# Reading a nanobody interface with the lipoprotein LppU

The target is a putative LppU family lipoprotein from Mycolicibacterium, possibly a single domain of it: MQAGDCLKMSGTFERPEATRAVCGSDESNYKVLSTVTDSDLCPVDVDTYYSVRSAFSDETQTLCLDIDWIVGGCMNVDPENDSDPYRVDCADSSAPHRQRATEVLRGVSNVDQCASGVGYAYSERQFTVCVEDVS

The starting binder is this nanobody: DVQLQESGGGSVQAGGSLTLSCTASGLSSPIHRGGWYRQAPGKERELIATIIRARPPKYKDSVQGRFIITRDNTGDNTKSTVTLQMNRLKPEDTAVYYCNTVDRYTREETWGQGTRVTVSS

In silico complex, binder last:
């Protein structure tokens, strides 16, 4: 997995699973920002991470991950962060926490410029994903 | 504003155990990530354990198998507790330990004031 690749993160808390996915596809929920080793850290503002341990080198590699937002598309995002987000039709009433990405603001780390006043600010990397709740 | 209250530090003999606790209060939104860092004298601060709610904890190799980070799964609104159980302590674990939390939406960090751990041989 390289920076810019996308994946489907699934499975359970104790046994998470990651599989490669086409960015923006229905299966994709995360995009790879970077890959780091144990001596390095993901930026503190990443959405999540996924670590794998090599059997040959005892080296752990960590994928630093952001939600694969597509402007105009919807994700169901758990407000408690107890489960992974998933891509969903904006009108799918079976998904209780649907948010549509409306804009990505560069150089901005707050939601004041979002029309909705709602979004995810990334304070270290200085960008903001504006969303609107459509549930 | 979010405030972190750390406790549980102190002095212990090599081979002993300590439990550090960090309670975040004043939360207006959930915590995204909890973490424990340490800084030994003359060294840079290093991340030793981290936990995101929907992921297994991640540890620095030097503490893997000896330290256990946990997060309170009860209470879900204005308080959260992040705990570090430290077992089989070594003199090399002597450091100031800092709790760190990252906000769910803004990804801003909040830091505790630090708690000193001294491990005697």
């Amino acid at each position: 997995m390289q920076a810019g690749d996308c994946l489907k993160m699934s499975g359970t808390f104790e046994r998470p699973e990651a599989t490669r996915a086409v960015c923006g596809s229905d299966e994709s929920n995360y995009k790879v920002l970077s890959t780091v080793t144990d001596s390095d850290l993901c930026p503190v503002d990443v959405d999540t991470y996924y670590s794998v341990r090599s059997a040959f080198s005892d080296e752990t590699q960590t994928l630093c991950l952001d939600i694969d937002w597509i402007v105009g598309g919807c994700m169901n995002v758990d407000p408690e962060n107890d489960s992974d987000p998933y891509r969903v039709d904006c009108a799918d009433s079976s998904a209780p926490h649907r948010q549509r990405a409306t804009e990505v603001l560069r150089g901005v780390s707050n939601v004041d410029q979002c029309a909705s006043g709602v979004g995810y600010a990334y304070s270290e990397r200085q960008f903001t994903v504006c969303v609107e709740d459509v549930s | 504003d979010v405030q972190l209250q750390e406790s549980g530090g102190g002095s212990v003999q090599a081979g002993g155990s300590l439990t550090l606790s960090c309670t975040a209060s004043g939360l207006s939104s959930p915590i995204h990530r909890g973490g424990w860092y340490r800084q030994a004298p003359g060294k840079e601060r290093e991340l030793i354990a981290t936990i995101i709610r929907a992921r297994p904890p991640k540890y620095k190799d030097s503490v893997q198998g000896r330290f256990i980070i946990t997060r309170d799964n009860t209470g879900d609104n204005t308080k959260s507790t992040v705990t570090l159980q430290m077992n089989r302590l070594k003199p090399e674990d002597t450091a100031v330990y800092y709790c760190n939390t990252v906000d769910r939406y803004t990804r801003e960090e909040t830091w505790g004031q630090g708690t000193r751990v001294t491990v005697s041989s």

The site combines an acidic stretch around target D45 and D47, an acidic loop around N81, and the aromatic rings of Y49, Y120 and Y122. All structures and binding effects here are computed, not measured. Numbering runs sequentially along each chain, without an antibody scheme. Replacements are always in the binder, and each mutant is built on and compared with the reference, the best design so far.

## 1. Positions 55 and 56

In CDR2, R55 forms a salt bridge with target D84 and hydrogen-bonds to Y49's backbone, while P56 rests on target P16. What follows from R to L at position 55 and P to K at position 56?

Result: Computed binding goes down sharply, and no reliable pose emerges. Losing either the charge or proline's rigidity could be responsible.

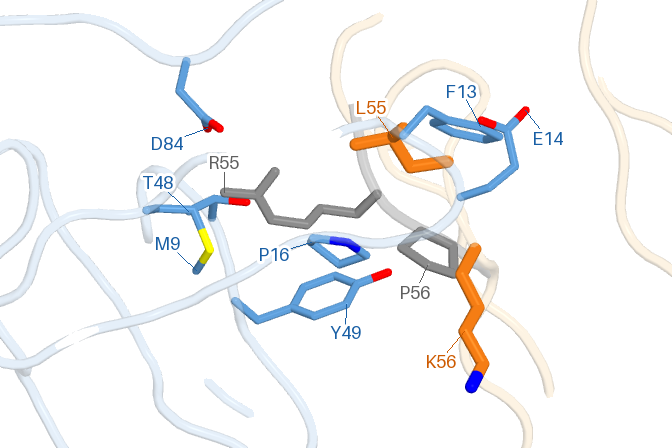
R to L at 55 and P to K at 56, overlaid on the reference pose near Y49, P16 and D84, with old side chains gray, new ones orange and target residues blue. The close-ups each come from a single predicted structure, whose polar contacts are dashed; the description keeps to bonds found in a majority of the models.

## 2. Positions 56 and 106

P56 also hydrogen-bonds through its backbone to target Y49, and T106 in CDR3 only grazes target A121 to S123. How do P to L at position 56 and T to L at position 106 fare?

Result: The mutant ranks far worse and cannot be placed with confidence. Proline may hold CDR2 in shape, though neither replacement is tested alone.

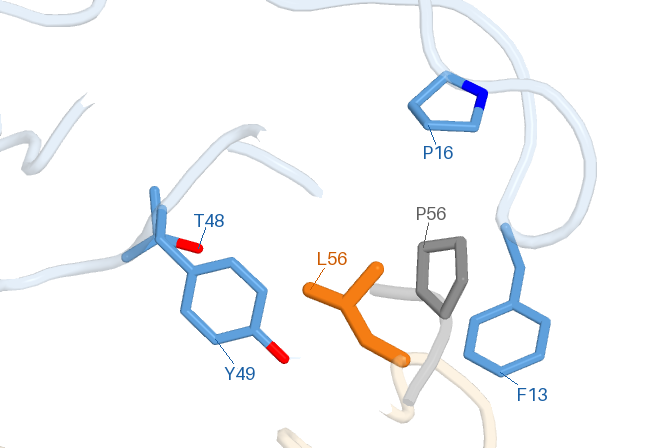
P to L at 56, overlaid on the reference pose near target F13, P16 and Y49.

## 3. Positions 52 and 55

I52 lies against target T48 and Y49, and R55 also leans on Y49. What about I to T at position 52 with R to L at position 55?

Result: Predicted binding is much weaker, with an uncertain pose. Threonine offers less nonpolar surface and leucine cannot pair with D84, so both may contribute.

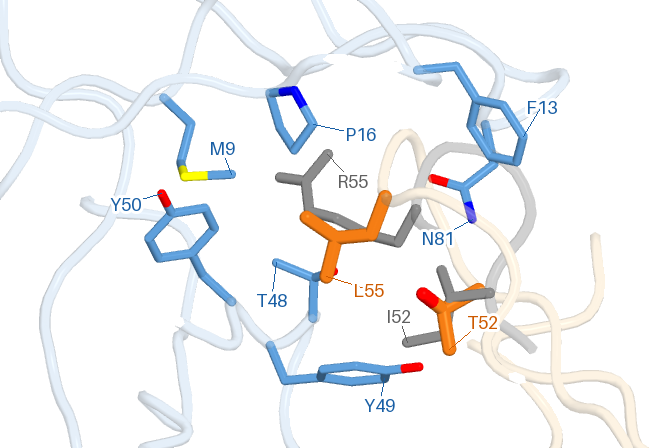
I to T at 52 and R to L at 55, near target T48, Y49 and Y50.

## 4. Position 107

R107 in CDR3 pairs with target D47, hydrogen-bonds to the D45 and V46 backbone, and lies against Y122. What does R to K at position 107 do?

Result: It scores below the reference, without a dependable pose. Lysine keeps the charge, but this design may need arginine's wider hydrogen bonding.

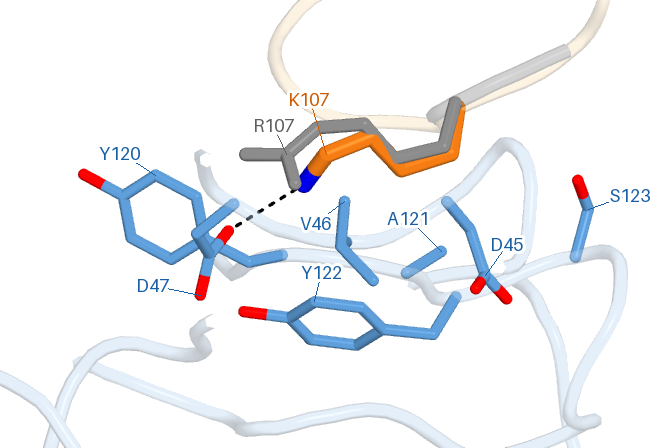
R to K at 107, near target D45, D47 and Y122.

## 5. Position 55

R55 links target Y49 and D84. How does R to V at position 55 fare alone?

Result: The mutant ranks far worse, and its placement is unresolved. Short, uncharged valine probably cannot supply arginine's reach or polar bonds.

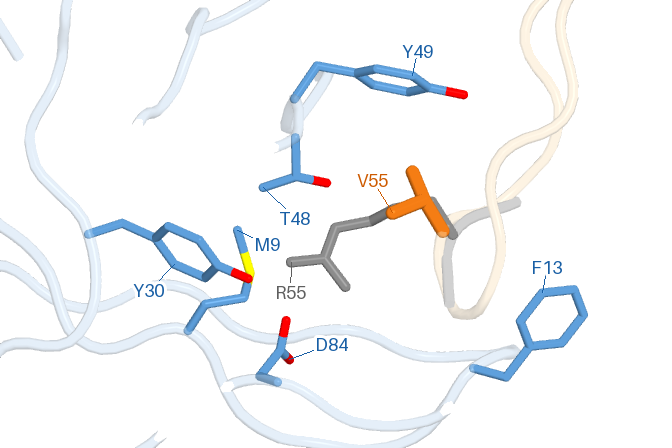
V replacing R at 55, overlaid on the reference pose near target Y49 and D84.

## 6. Positions 51 and 109

I51 in CDR2 brushes target Y49, and E109 in CDR3 rests on target V44. What comes of I to L at position 51 and E to S at position 109?

Result: Computed binding goes down, and no trustworthy pose is found. Serine may be too short to cover V44, or leucine may disturb the base of CDR2.

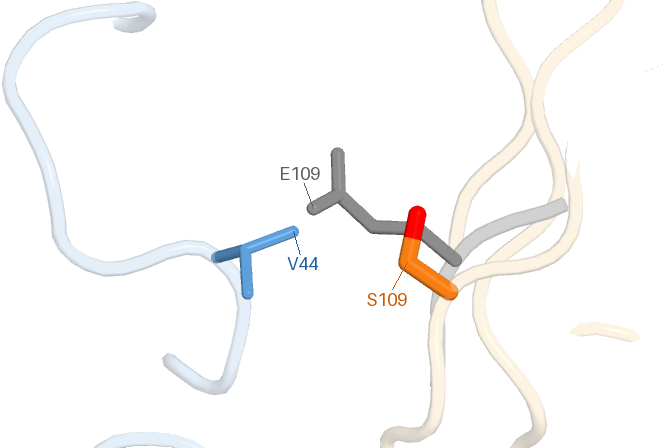
E to S at 109, beside target V44.

## 7. Positions 32 and 104

H32 in CDR1 hydrogen-bonds to the backbone of target V46 and D47, while R104 in CDR3 bonds to target N81 and the D78 backbone. What happens with H to N at position 32 and R to F at position 104?

Result: The mutant ranks better and becomes the reference. N32 keeps the backbone bonds and adds a bond to N81, and F104 settles against N81 and Y120. A compact amide and a nonpolar ring plausibly suit these spots, though their shares cannot be separated. The gain comes despite binder R53 losing its salt bridges to target E80 and D82.

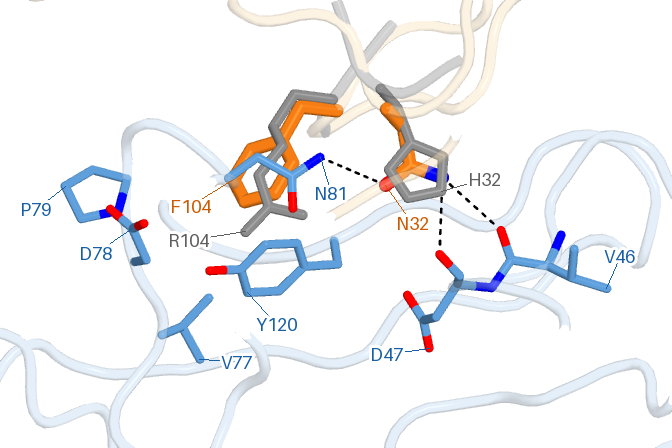
H to N at 32 and R to F at 104, near target V46, D47, N81 and Y120.

## 8. Positions 107 and 108

R107 pairs with target D47, while E108 hardly meets target S123. How do R to I at position 107 and E to M at position 108 compare?

Result: Computed binding is about level, so the reference stays. Neither new residue keeps a lasting target contact. The pose shifts, bringing binder S29 onto target Y120 and binder R33 to the V44 backbone, which may offset the loss.

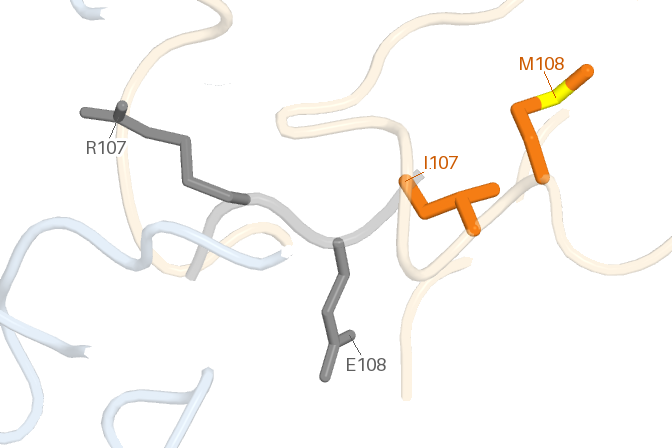
R to I at 107 and E to M at 108, with the old binder overlaid on the new pose and no target residue near enough to draw.

## 9. Position 107

R107 still engages target D45, V46, D47 and Y122. What does R to K at position 107 do alongside N32 and F104?

Result: This mutant is predicted to bind more tightly and takes over as the reference. K107 retains the D47 salt bridge and lies along D45 and Y122, without arginine's bonds to the D45 and V46 backbone. The contacts do not clearly explain the gain, but the contrast with mutant 4 suggests that this replacement depends on its surroundings.

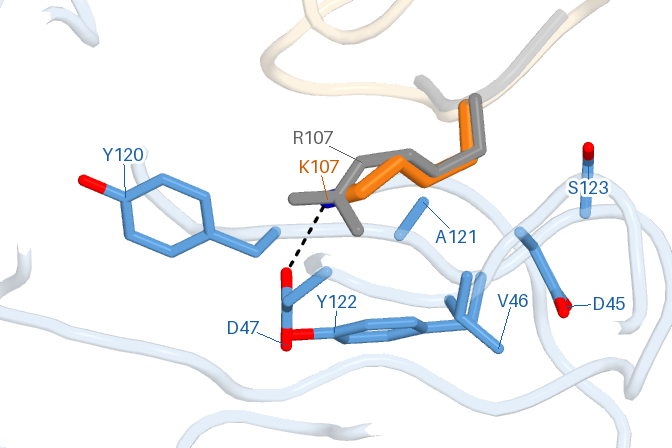
R to K at 107, among target D45, V46, D47 and Y122.

## 10. Position 32

N32 connects the backbone of target V46 and D47 with N81. What about N to Q at position 32?

Result: The mutant scores far below the reference. Q32 keeps only the D47 backbone bond, and binder R53 loses contacts with target D47 and T48. The extra methylene probably puts the amide out of register.

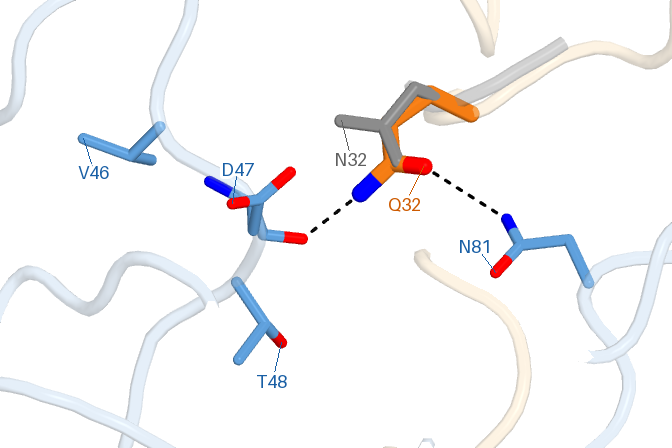
N to Q at 32, near target V46, D47 and N81.

## 11. Position 31

I31 in CDR1 makes only glancing contact with target N81. What follows from I to Q at position 31?

Result: Computed binding drops steeply. Q31 is equally peripheral, so direct contacts do not explain this. Binder R53 again loses contacts with target D47 and T48, suggesting that position 31 helps arrange the loops.

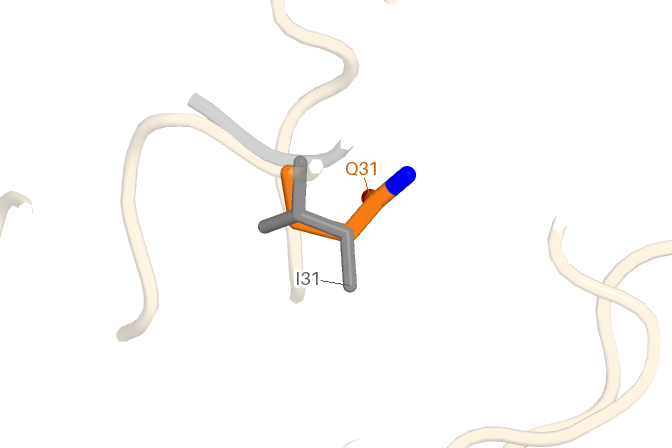
I to Q at 31, with no target residue near enough to draw.

## 12. Position 108

E108 sits at the edge of the interface, by target S123. How does E to N at position 108 fare?

Result: The ranking is essentially unchanged, and the reference is kept. N108 also just skims S123, so the charge here seems to matter little.

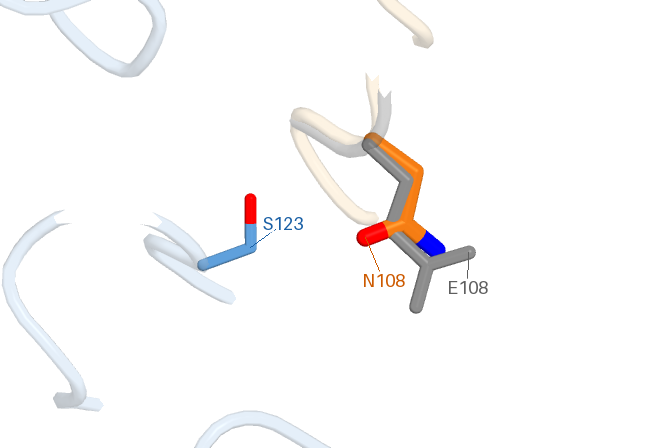
E to N at 108, beside target S123.

## 13. Position 107

K107 pairs with target D47 and lies along D45 and Y122. What happens with K to N at position 107?

Result: The mutant is predicted to bind far more weakly, with no settled pose. Short, neutral asparagine cannot form the salt bridge, and apparently finds no compensating arrangement like that of mutant 8.

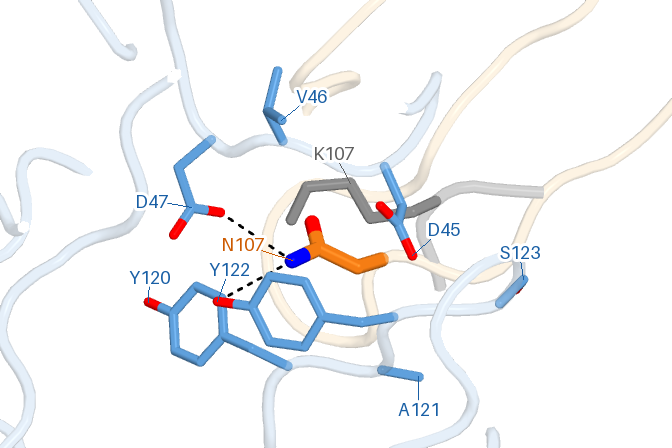
K to N at 107, near target D45, D47 and Y122.

## 14. Positions 55 and 105

R55 contacts target Y49 and D84. Y105 in CDR3 lies on target Y120 and bonds to A121, backbone to backbone. What comes of R to K at position 55 and Y to D at position 105?

Result: It ranks far worse, and the pose is indeterminate. Aspartate trades a ring for a negative charge near an acidic surface, a plausible penalty, but lysine may also contribute.

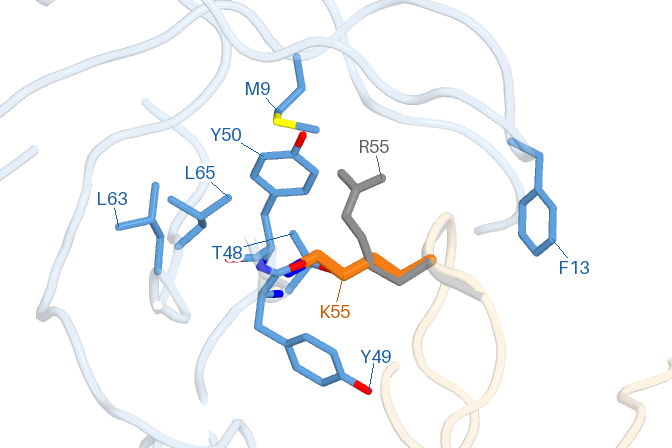
R to K at 55, overlaid on the reference pose near target M9, Y49 and Y50.

## 15. Positions 104 and 109

F104 rests against target N81 and Y120, and E109 against target V44. How do F to Y at position 104 and E to D at position 109 compare?

Result: Computed binding falls a long way. Y104 bonds to the D78 backbone and stays on N81 but loses its packing on Y120, while D109 still meets V44. The hydroxyl may pull the ring out of place, though the shorter acid could share the cost.

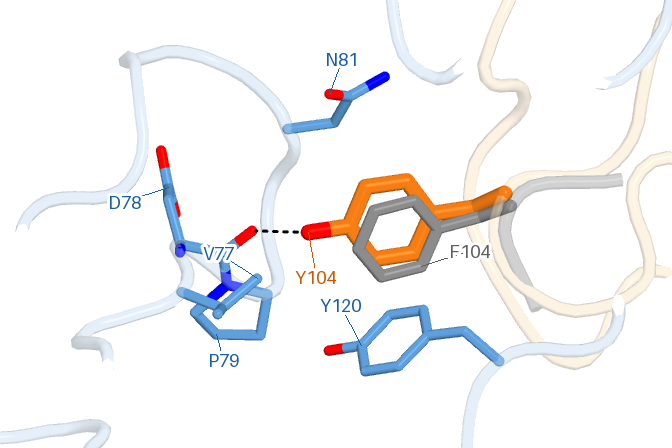
F to Y at 104, near target D78, N81 and Y120.

## 16. Position 55

R55 lies on target Y49 and pairs with D84. What does R to F at position 55 do?

Result: The mutant scores below the reference. F55 nestles among target M9, T48, Y49 and Y50, but the salt bridge disappears, as does binder N32's bond to target N81. Nonpolar packing seems only a partial substitute for what arginine provides.

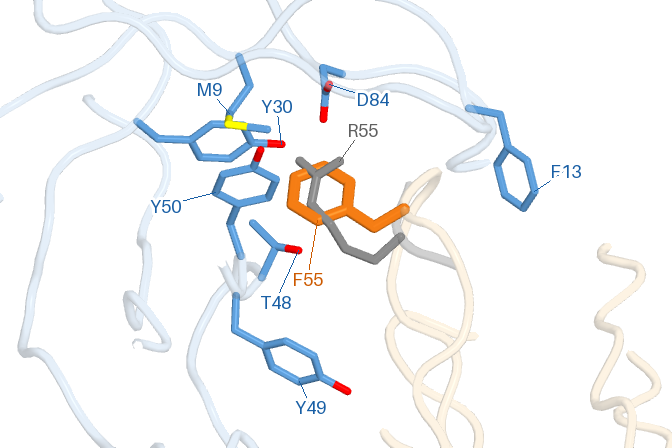
R to F at 55, near target M9, Y49, Y50 and D84.

## 17. Positions 58 and 108

K58 in CDR2 now forms a salt bridge with target D38, and E108 lightly touches target S123. What about K to E at position 58 with E to L at position 108?

Result: Computed binding goes up, and this mutant becomes the reference. E58 hydrogen-bonds to target S39 and S51 and lies against Y49, while L108 rests on S123. Serine hydroxyls are good partners for a carboxylate, and leucine adds nonpolar contact, so either could account for the gain.

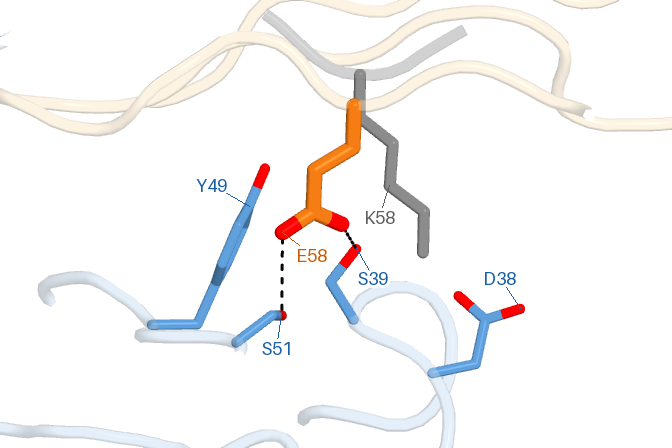
K to E at 58, near target D38, S39, Y49 and S51.

## 18. Positions 31 and 53

I31 bonds through its backbone to target N81. R53 in CDR2 hydrogen-bonds to target Y30, T48 and N81 and lies against S83 and P85. What follows from I to V at position 31 and R to L at position 53?

Result: The mutant scores about the same, leaving the reference in place. V31 keeps the backbone bond, and L53 fits against target T48, N81, S83 and D84. That packing may make up for the lost hydrogen bonds.

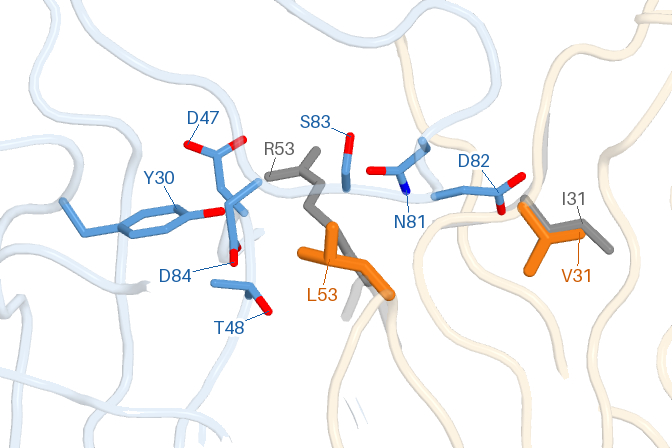
I to V at 31 and R to L at 53, near target Y30, T48, N81 and S83.

## What this target wants from a binder

The best design is mutant 17, which carries N32, E58, F104, K107 and L108. It ranks far better than the start and has a confidently predicted interface.

Its sequence is: DVQLQESGGGSVQAGGSLTLSCTASGLSSPINRGGWYRQAPGKERELIATIIRARPPEYKDSVQGRFIITRDNTGDNTKSTVTLQMNRLKPEDTAVYYCNTVDFYTKLETWGQGTRVTVSS

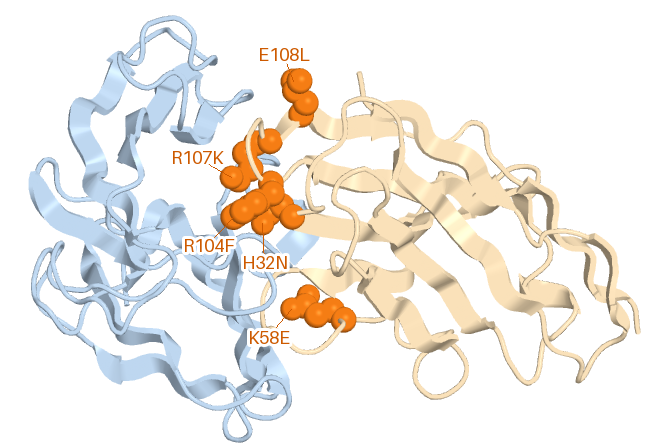
The final complex, with the target pale blue, the binder pale orange and side chains that differ from the start as orange spheres.

In CDR2, the predictions favor I52 against target T48 and Y49, arginine at 55 reaching target D84, proline at 56 on target P16, and glutamate at 58 between target serines. In CDR1, they favor a compact amide at 32 and a branched nonpolar residue at 31. In CDR3, they favor rings at 104 and 105 against target Y120, a long positive side chain at 107 beside target D47, and glutamate at 109 over target V44. The evidence is most direct for 31, 32, 55 and 107, which were varied singly. Positions 53 and 108 appear more tolerant.

The predictions argue against nonpolar residues at 55, glutamine at 31 or 32, and asparagine at 107. Paired replacements also cast doubt on tyrosine at 104, aspartate at 105 and removing the proline at 56. Even a conservative replacement needs checking in context, since lysine at 107 lowers computed binding in one design and raises it in another.